# Mutating a nanobody against a PqqD family protein

The target is a PqqD family protein from unclassified Nitrospirota, possibly a single domain of it.

Target sequence: MNTSDTSENSILEKVFIKDPDIVTRKIAGELFIVPIKGKLADMQQIYTLDPVAEYIWQELGSGKNLSNIRNSIIEKFEVTEETADSDLREFISELLNAGLIRE

Starting nanobody, numbered sequentially: QVQLQESGGGLVQPGGSLRLSCAASGRSIGNFRMGWFRQAPGKGREFVASISSDGGSTDYTDSVKGRFTISRDNAKNTMYLQMNNLKPEDTATYYCAREGRLRLYGYRDNFAHWGQGTQVTVSS

Modelled complex:
Amino acid sequence: MNTSDTSENSILEKVFIKDPDIVTRKIAGELFIVPIKGKLADMQQIYTLDPVAEYIWQELGSGKNLSNIRNSIIEKFEVTEETADSDLREFISELLNAGLIRE
Amino acid sequence: QVQLQESGGGLVQPGGSLRLSCAASGRSIGNFRMGWFRQAPGKGREFVASISSDGGSTDYTDSVKGRFTISRDNAKNTMYLQMNNLKPEDTATYYCAREGRLRLYGYRDNFAHWGQGTQVTVSS
């Protein structure tokens, strides 16, 4: 269906990829994202994620567009579409601003 | 996406008090650290206070310790800043902020979502 072709919802059809110059590590059940500059990890920009954000991060890079990821959030966390949409858009904006993903 | 709206600013004489509120909508603040920042004319934005998601841990810049108290009411999706014994140097636009989902380990500048600001003017 063509529900989001020409508005704020057009971002939902986009597929984002993770920056190839990052490393992820899971320590004591918590996911850490470490950007790498040249040959060294950037220890000043280590990120952590809450559980919803971690799920979104794992879904990125799989070829899914944001609409598909939103549907997965709804199913996984049993939340409304509005809540899933808000959480997803919020986190995608944060990732773009941090340079951790791109189209 | 969370929307934050500050209120409670105004004009007050030195020694006076104000209580700022930060009402959140669109999303809950209950799982996120919240903070207050301020910006005086011609200066950069500076940290004032922060409070953990459950309210159990607070932090303040030195110049406001003992005078300002940050608090939150998660059931009302609102954060507060009680400002007592106000001084002319407290004059600024005050902004509330919510922690992002992408959290920067070891840095206080983890705030990703900001209100529009409320003016506090301390003048005789």

Nothing here is measured in a lab: every structure and every effect on binding is a computed prediction.

## S28T

Q: The binder's S28, in CDR1, has no steady target contact. Would S28T be a step backward?

A: No, the prediction is more like standing still. T28 also finds no steady partner, so the starting design remains the current lead.

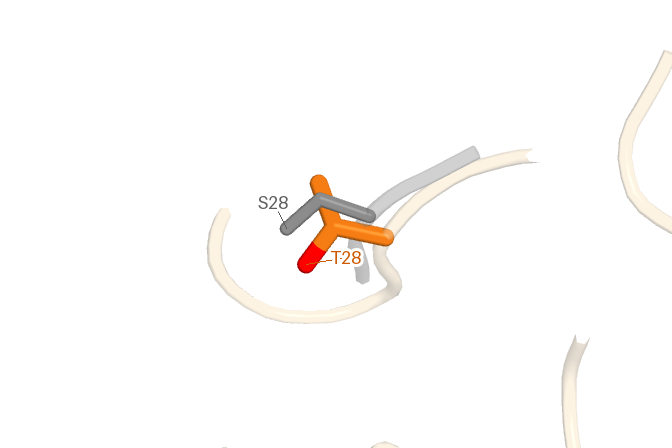
S28T, with no target residue near enough to draw; close-ups show old side chains in gray, new ones in orange and target residues in blue. Only one of the repeated predictions is pictured each time, with dashes for its possible hydrogen bonds; a bond that most other predictions lack is treated as absent in the text.

## R27Y/R98Q

Q: The binder's R27 (CDR1) lies against target S86 and forms a salt bridge with D87, while its R98 (CDR3) forms one with target E90. Does R27Y/R98Q help or harm?

A: It harms predicted binding badly, leaving no reliable model of the complex. Removing two charges that face an acidic helix is a plausible cause, though neither mutation can be blamed separately.

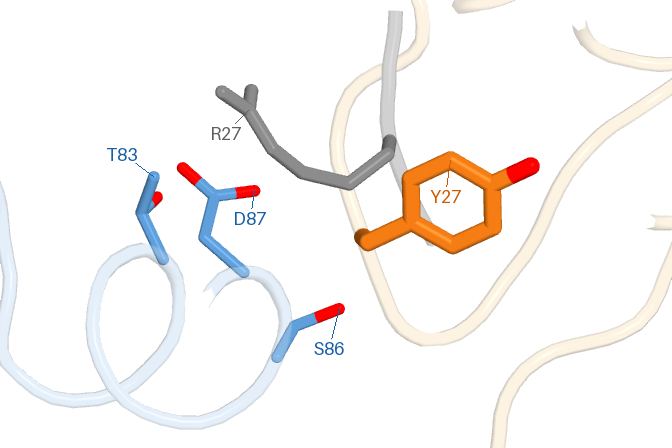
R27Y beside target T83, S86 and D87.

## S28T/R101W

Q: In CDR3, the binder's R101 forms salt bridges with target D50, D87 and E90, rests against F91 and makes a backbone hydrogen bond to E94. What does R101W, together with S28T, do to binding?

A: It strengthens predicted binding, and this mutant becomes the current lead. W101 trades the salt bridges for packing against target V52, D87, E90, F91 and E94, hydrogen-bonds to E90 and keeps the backbone bond. Since S28T alone changes little, the gain probably comes from the broad ring covering a partly hydrophobic patch.

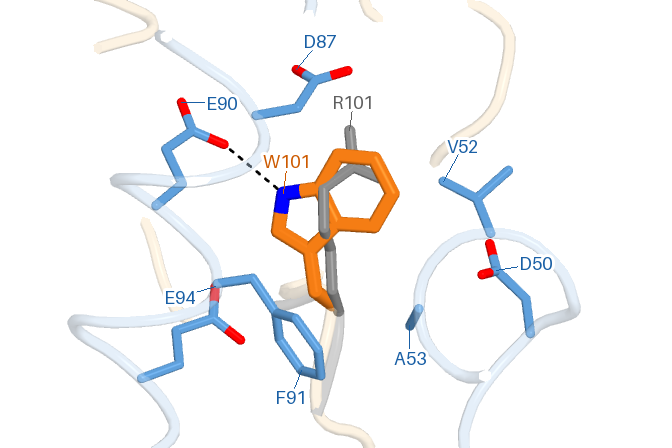
R101W among target D50, V52, A53, D87, E90, F91 and E94.

## R98P

Q: The binder's R98 pairs with target E90. Would R98P be a step backward?

A: Yes, predicted binding worsens sharply, and no dependable pose emerges. Proline may distort the base of CDR3, but this mutant and the one containing R98Q share a simpler explanation: neither can make the salt bridge.

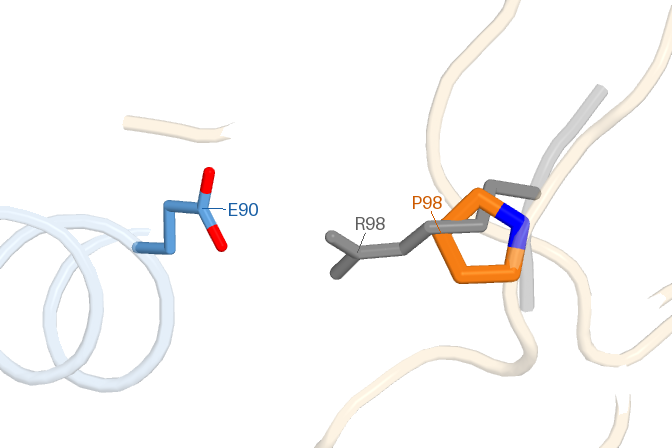
R98P near target E90.

## R27N/L104I

Q: The binder's R27 pairs with target D87, and its L104 (CDR3) rests on target Q45 and Y47. Does R27N/L104I help or harm?

A: Neither, really, by prediction, so the current lead stays. N27 hydrogen-bonds to target S86, D87 and E90, while I104 keeps only Y47. The binder's G26 also picks up target S86, and its L102 reaches F91. The new contacts may offset the lost ones.

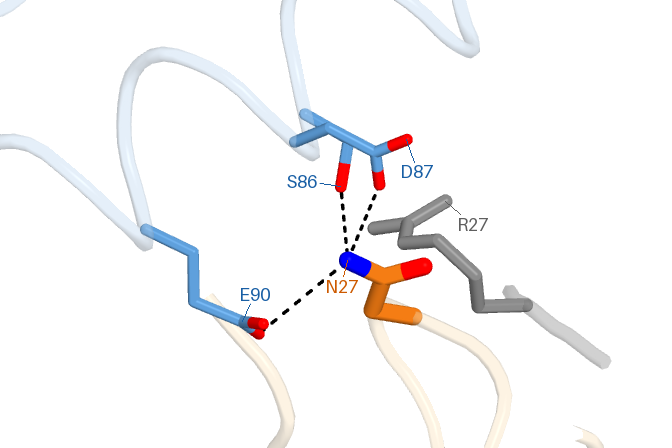
R27N beside target S86, D87 and E90.

## R103Y

Q: The binder's R103, in CDR3, bonds backbone to backbone with target T48. What does R103Y do to binding?

A: It weakens predicted binding. Y103 keeps that bond and packs against T48, but the binder's Y105 loses T48 and its V2 loses a backbone hydrogen bond to target E90. The ring may crowd out Y105, and a positive charge near target D50 is gone.

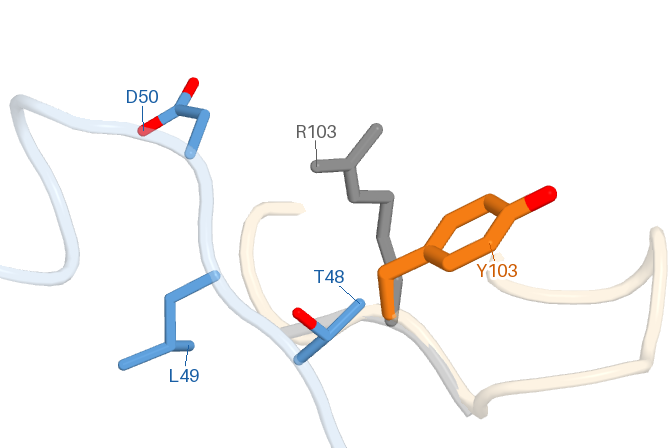
R103Y beside target T48, L49 and D50.

## R103F/L104R

Q: The binder's R103 holds the backbone of target T48, and its L104 touches target Q45 and Y47. Would R103F/L104R be a step backward?

A: No, predicted binding stays about level, and the current lead is unchanged. F103 keeps the backbone bond and packs on T48, which the binder's Y105 again loses. R104 lies against target Y47 and hydrogen-bonds to the backbone of Q44, and binder L102 gains target F91. If phenylalanine carries a cost as tyrosine does, R104 may be making up for it.

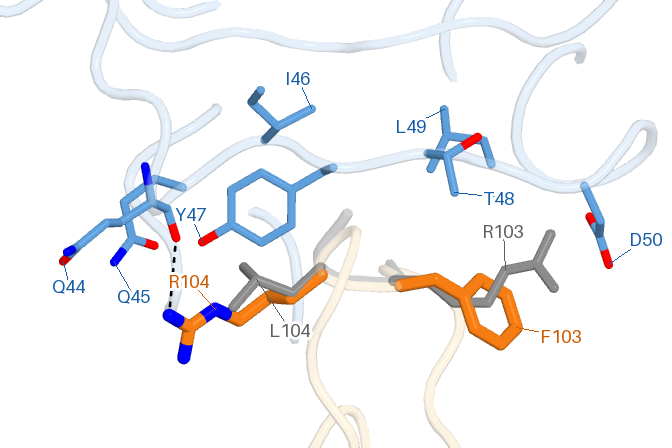
R103F/L104R along target Q44 to D50.

## H113N

Q: Late in CDR3, the binder's H113 packs against target E90 and hydrogen-bonds to E94. Does H113N help or harm?

A: It harms predicted binding. N113 makes no lasting contact, and binder V2 loses its bond to target E90. The smaller side chain probably falls short of the helix.

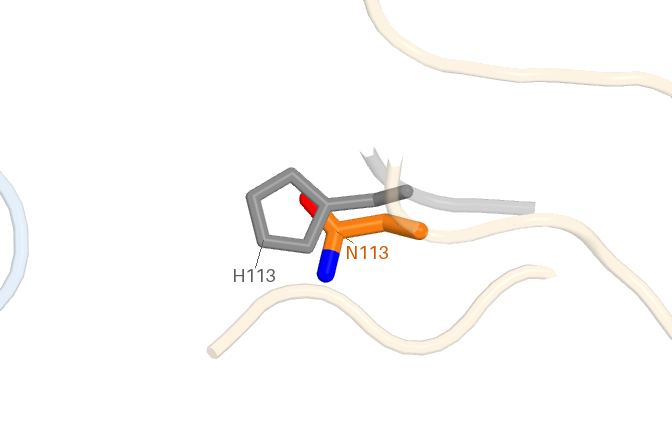
H113N, with the old binder laid onto the new pose and no target residue near enough to draw.

## R27L/L102F

Q: The binder's R27 pairs with target D87. Its L102 (CDR3) nestles among target Y47, E94, L95 and L100, with a backbone hydrogen bond to E94. What does R27L/L102F do to binding?

A: It greatly weakens predicted binding, and the binder cannot be placed with confidence. Phenylalanine may overfill the hollow, and L27 offers neither arginine's charge nor asparagine's hydrogen bonds. Either could be responsible.

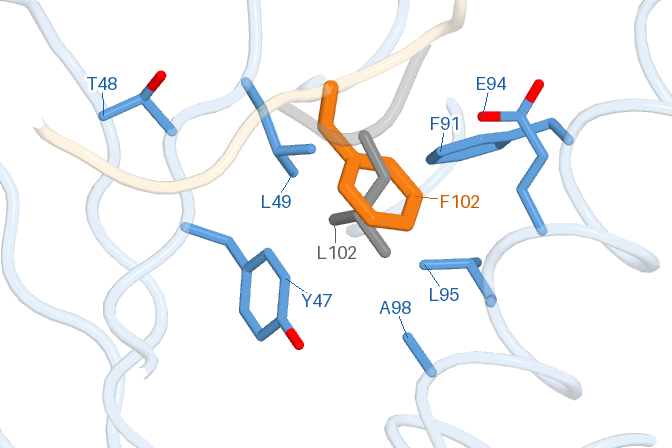
L102F among target Y47, L49, F91, E94, L95 and A98.

## W101V/R103T

Q: The binder's W101 covers target V52, F91 and nearby acidic residues, and its R103 bonds to the backbone of target T48. Would W101V/R103T be a step backward?

A: Yes, a long one by prediction, with no trustworthy pose. Valine probably leaves much of tryptophan's patch uncovered, though R103T may share the blame.

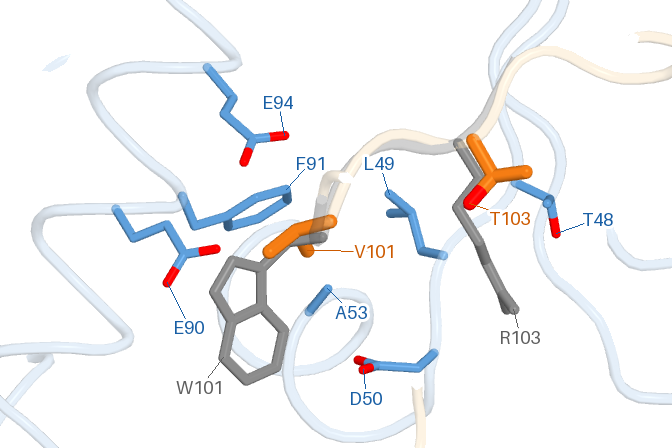
W101V/R103T near target T48, D50, A53, E90, F91 and E94.

## L102Y/R103L

Q: The binder's L102 occupies the hollow by target Y47 and L95, and its R103 pairs with the T48 backbone. Does L102Y/R103L help or harm?

A: It harms predicted binding severely, and the placement is again uncertain. A second mutant with a ring at binder position 102 fares poorly, suggesting limited room, but this one also lacks R103.

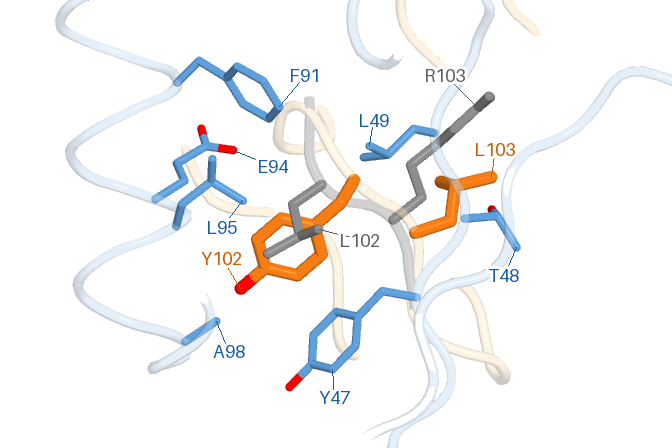
L102Y/R103L near target Y47, T48, L49, F91, E94 and L95.

## L102V/R103S

Q: The binder's L102 reaches target Y47, E94, L95 and L100, while its R103 holds target T48. What does L102V/R103S do to binding?

A: It weakens predicted binding greatly, although both backbone links survive. V102 gains target F91 but no longer reaches L100. Binder V2 and H113 also lose their hydrogen bonds to target E90 and E94, respectively. A poorly filled hollow, the missing charge or both may loosen the fit.

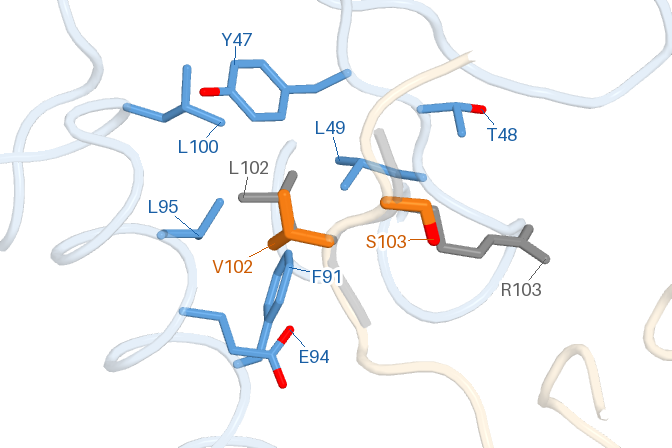
L102V/R103S near target Y47, T48, F91, E94, L95 and L100.

## L104R

Q: The binder's L104 rests on target Q45 and Y47. Would L104R alone be a step backward?

A: No, it is a large predicted step forward and becomes the current lead. R104 touches the same two residues, while the binder's I29 gains packing against target V52 and F77. Arginine may suit this fairly polar surface on an acidic target, though its own contacts do not explain so large a gain. The result suggests that R103F masks the benefit in the earlier pairing.

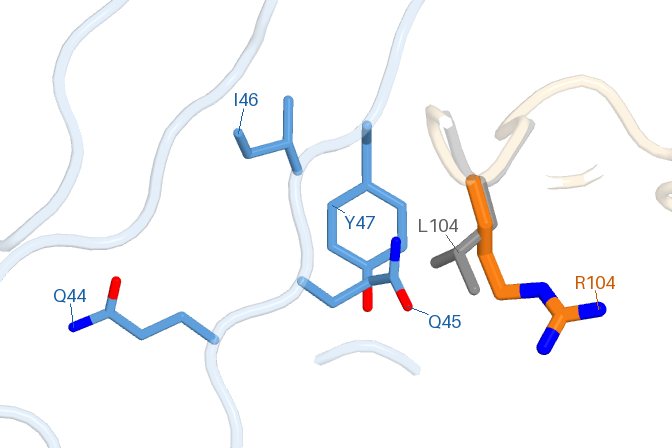
L104R beside target Q44, Q45, I46 and Y47.

## S53G

Q: The binder's S53, in CDR2, has no steady target contact. Does S53G help or harm?

A: It helps predicted binding and is carried into the current lead. G53 has no steady contact either, so the interface offers no direct explanation. Glycine might let the neighboring loops settle differently.

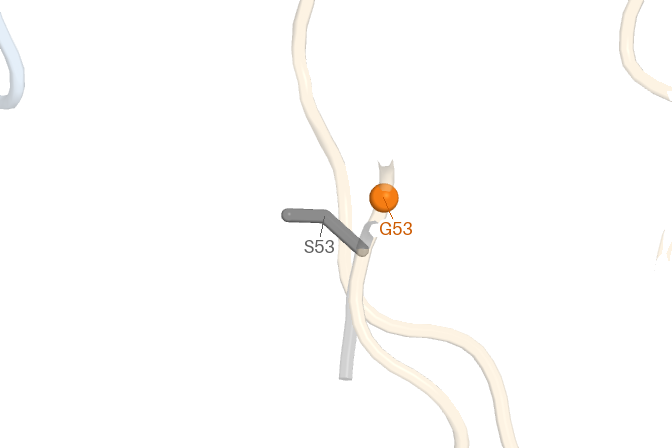
S53G, with no target residue near enough to draw.

## I29Y

Q: In CDR1, the binder's I29 packs against target V52, F77, V79 and D87, with a backbone hydrogen bond to D87. What does I29Y do to binding?

A: It weakens predicted binding. Y29 keeps those partners, adds target T83 and hydrogen-bonds to D87, but binder T28 and V2 lose their bonds to target D87 and E90, respectively. The larger ring may push its neighbors out of place.

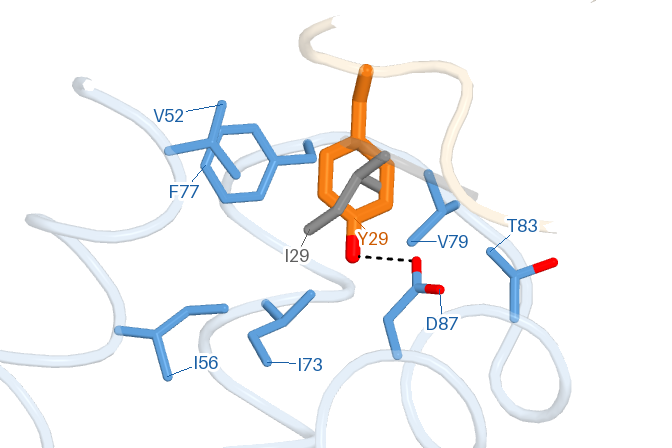
I29Y among target V52, F77, V79, T83 and D87.

## Y105N

Q: The binder's Y105, in CDR3, lies on target F32, I46 and T48 and bonds backbone to backbone with I46. Would Y105N be a step backward?

A: Yes, predicted binding worsens markedly. N105 keeps all the same partners, though binder R104 loses target Q45. A small polar amide probably covers this hydrophobic surface far less well than a ring.

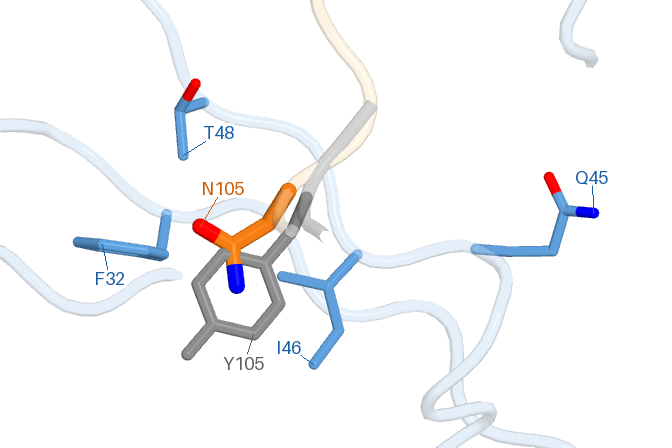
Y105N beside target F32, Q45, I46 and T48.

## I29V/R104D

Q: The binder's I29 sits against target V52, F77, V79 and D87, and its R104 against target Q45 and Y47. Does I29V/R104D help or harm?

A: It harms predicted binding. V29 keeps the backbone bond to D87 but stops packing against it, D104 only grazes target I46 and Y47, and binder V2 loses target E90. Shorter side chains and a negative charge facing an acidic target could all contribute.

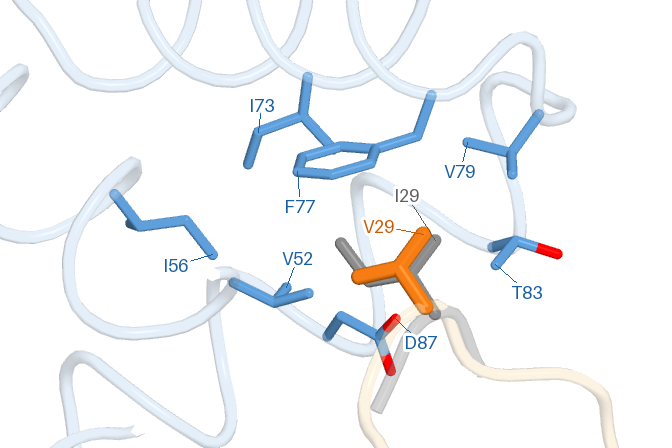
I29V among target V52, F77, V79, T83 and D87.

## The final design

The best design carries S28T/S53G/R101W/L104R. Its interface is modelled with confidence, and its predicted binding is far better than the starting design's.

Final sequence: QVQLQESGGGLVQPGGSLRLSCAASGRTIGNFRMGWFRQAPGKGREFVASISGDGGSTDYTDSVKGRFTISRDNAKNTMYLQMNNLKPEDTATYYCAREGWLRRYGYRDNFAHWGQGTQVTVSS

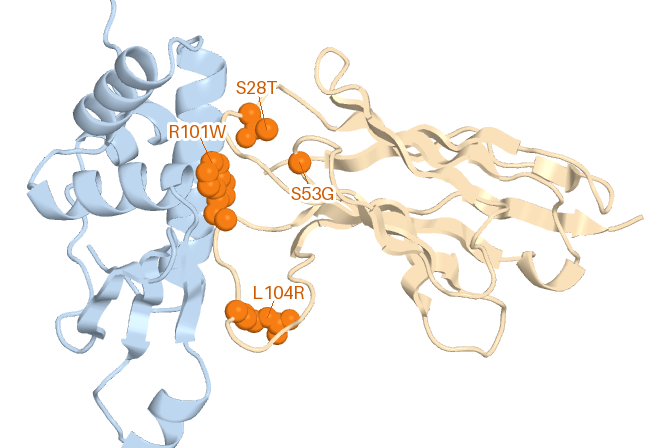
The final complex, with the target pale blue, the binder pale orange and the side chains that differ from the start as orange spheres.

## What this target wants

The predictions favor an interface carried mainly by CDR3. A broad W101 covers target V52, A53, I56 and F91, and a medium-sized aliphatic L102 fits by target Y47, L95 and L100. The binder's R103 and Y105 pair with the target's strand through their backbones, yet their side chains seem to matter too: arginine is favored at 103 and an aromatic ring at 105. Between them, arginine is the preferred residue at 104.

Along the acidic helix, the predictions favor binder R98 and H113 facing target E90, with T28 hydrogen-bonding to D87. Isoleucine at binder position 29 suits target V52, F77 and V79, and glycine at 53 appears to help indirectly.

They disfavor replacing binder R98, shrinking H113 or Y105 to asparagine, and putting tyrosine at 29 or 103. Resizing L102, shrinking W101 and making 104 acidic also look unwise, although those are seen only alongside other mutations.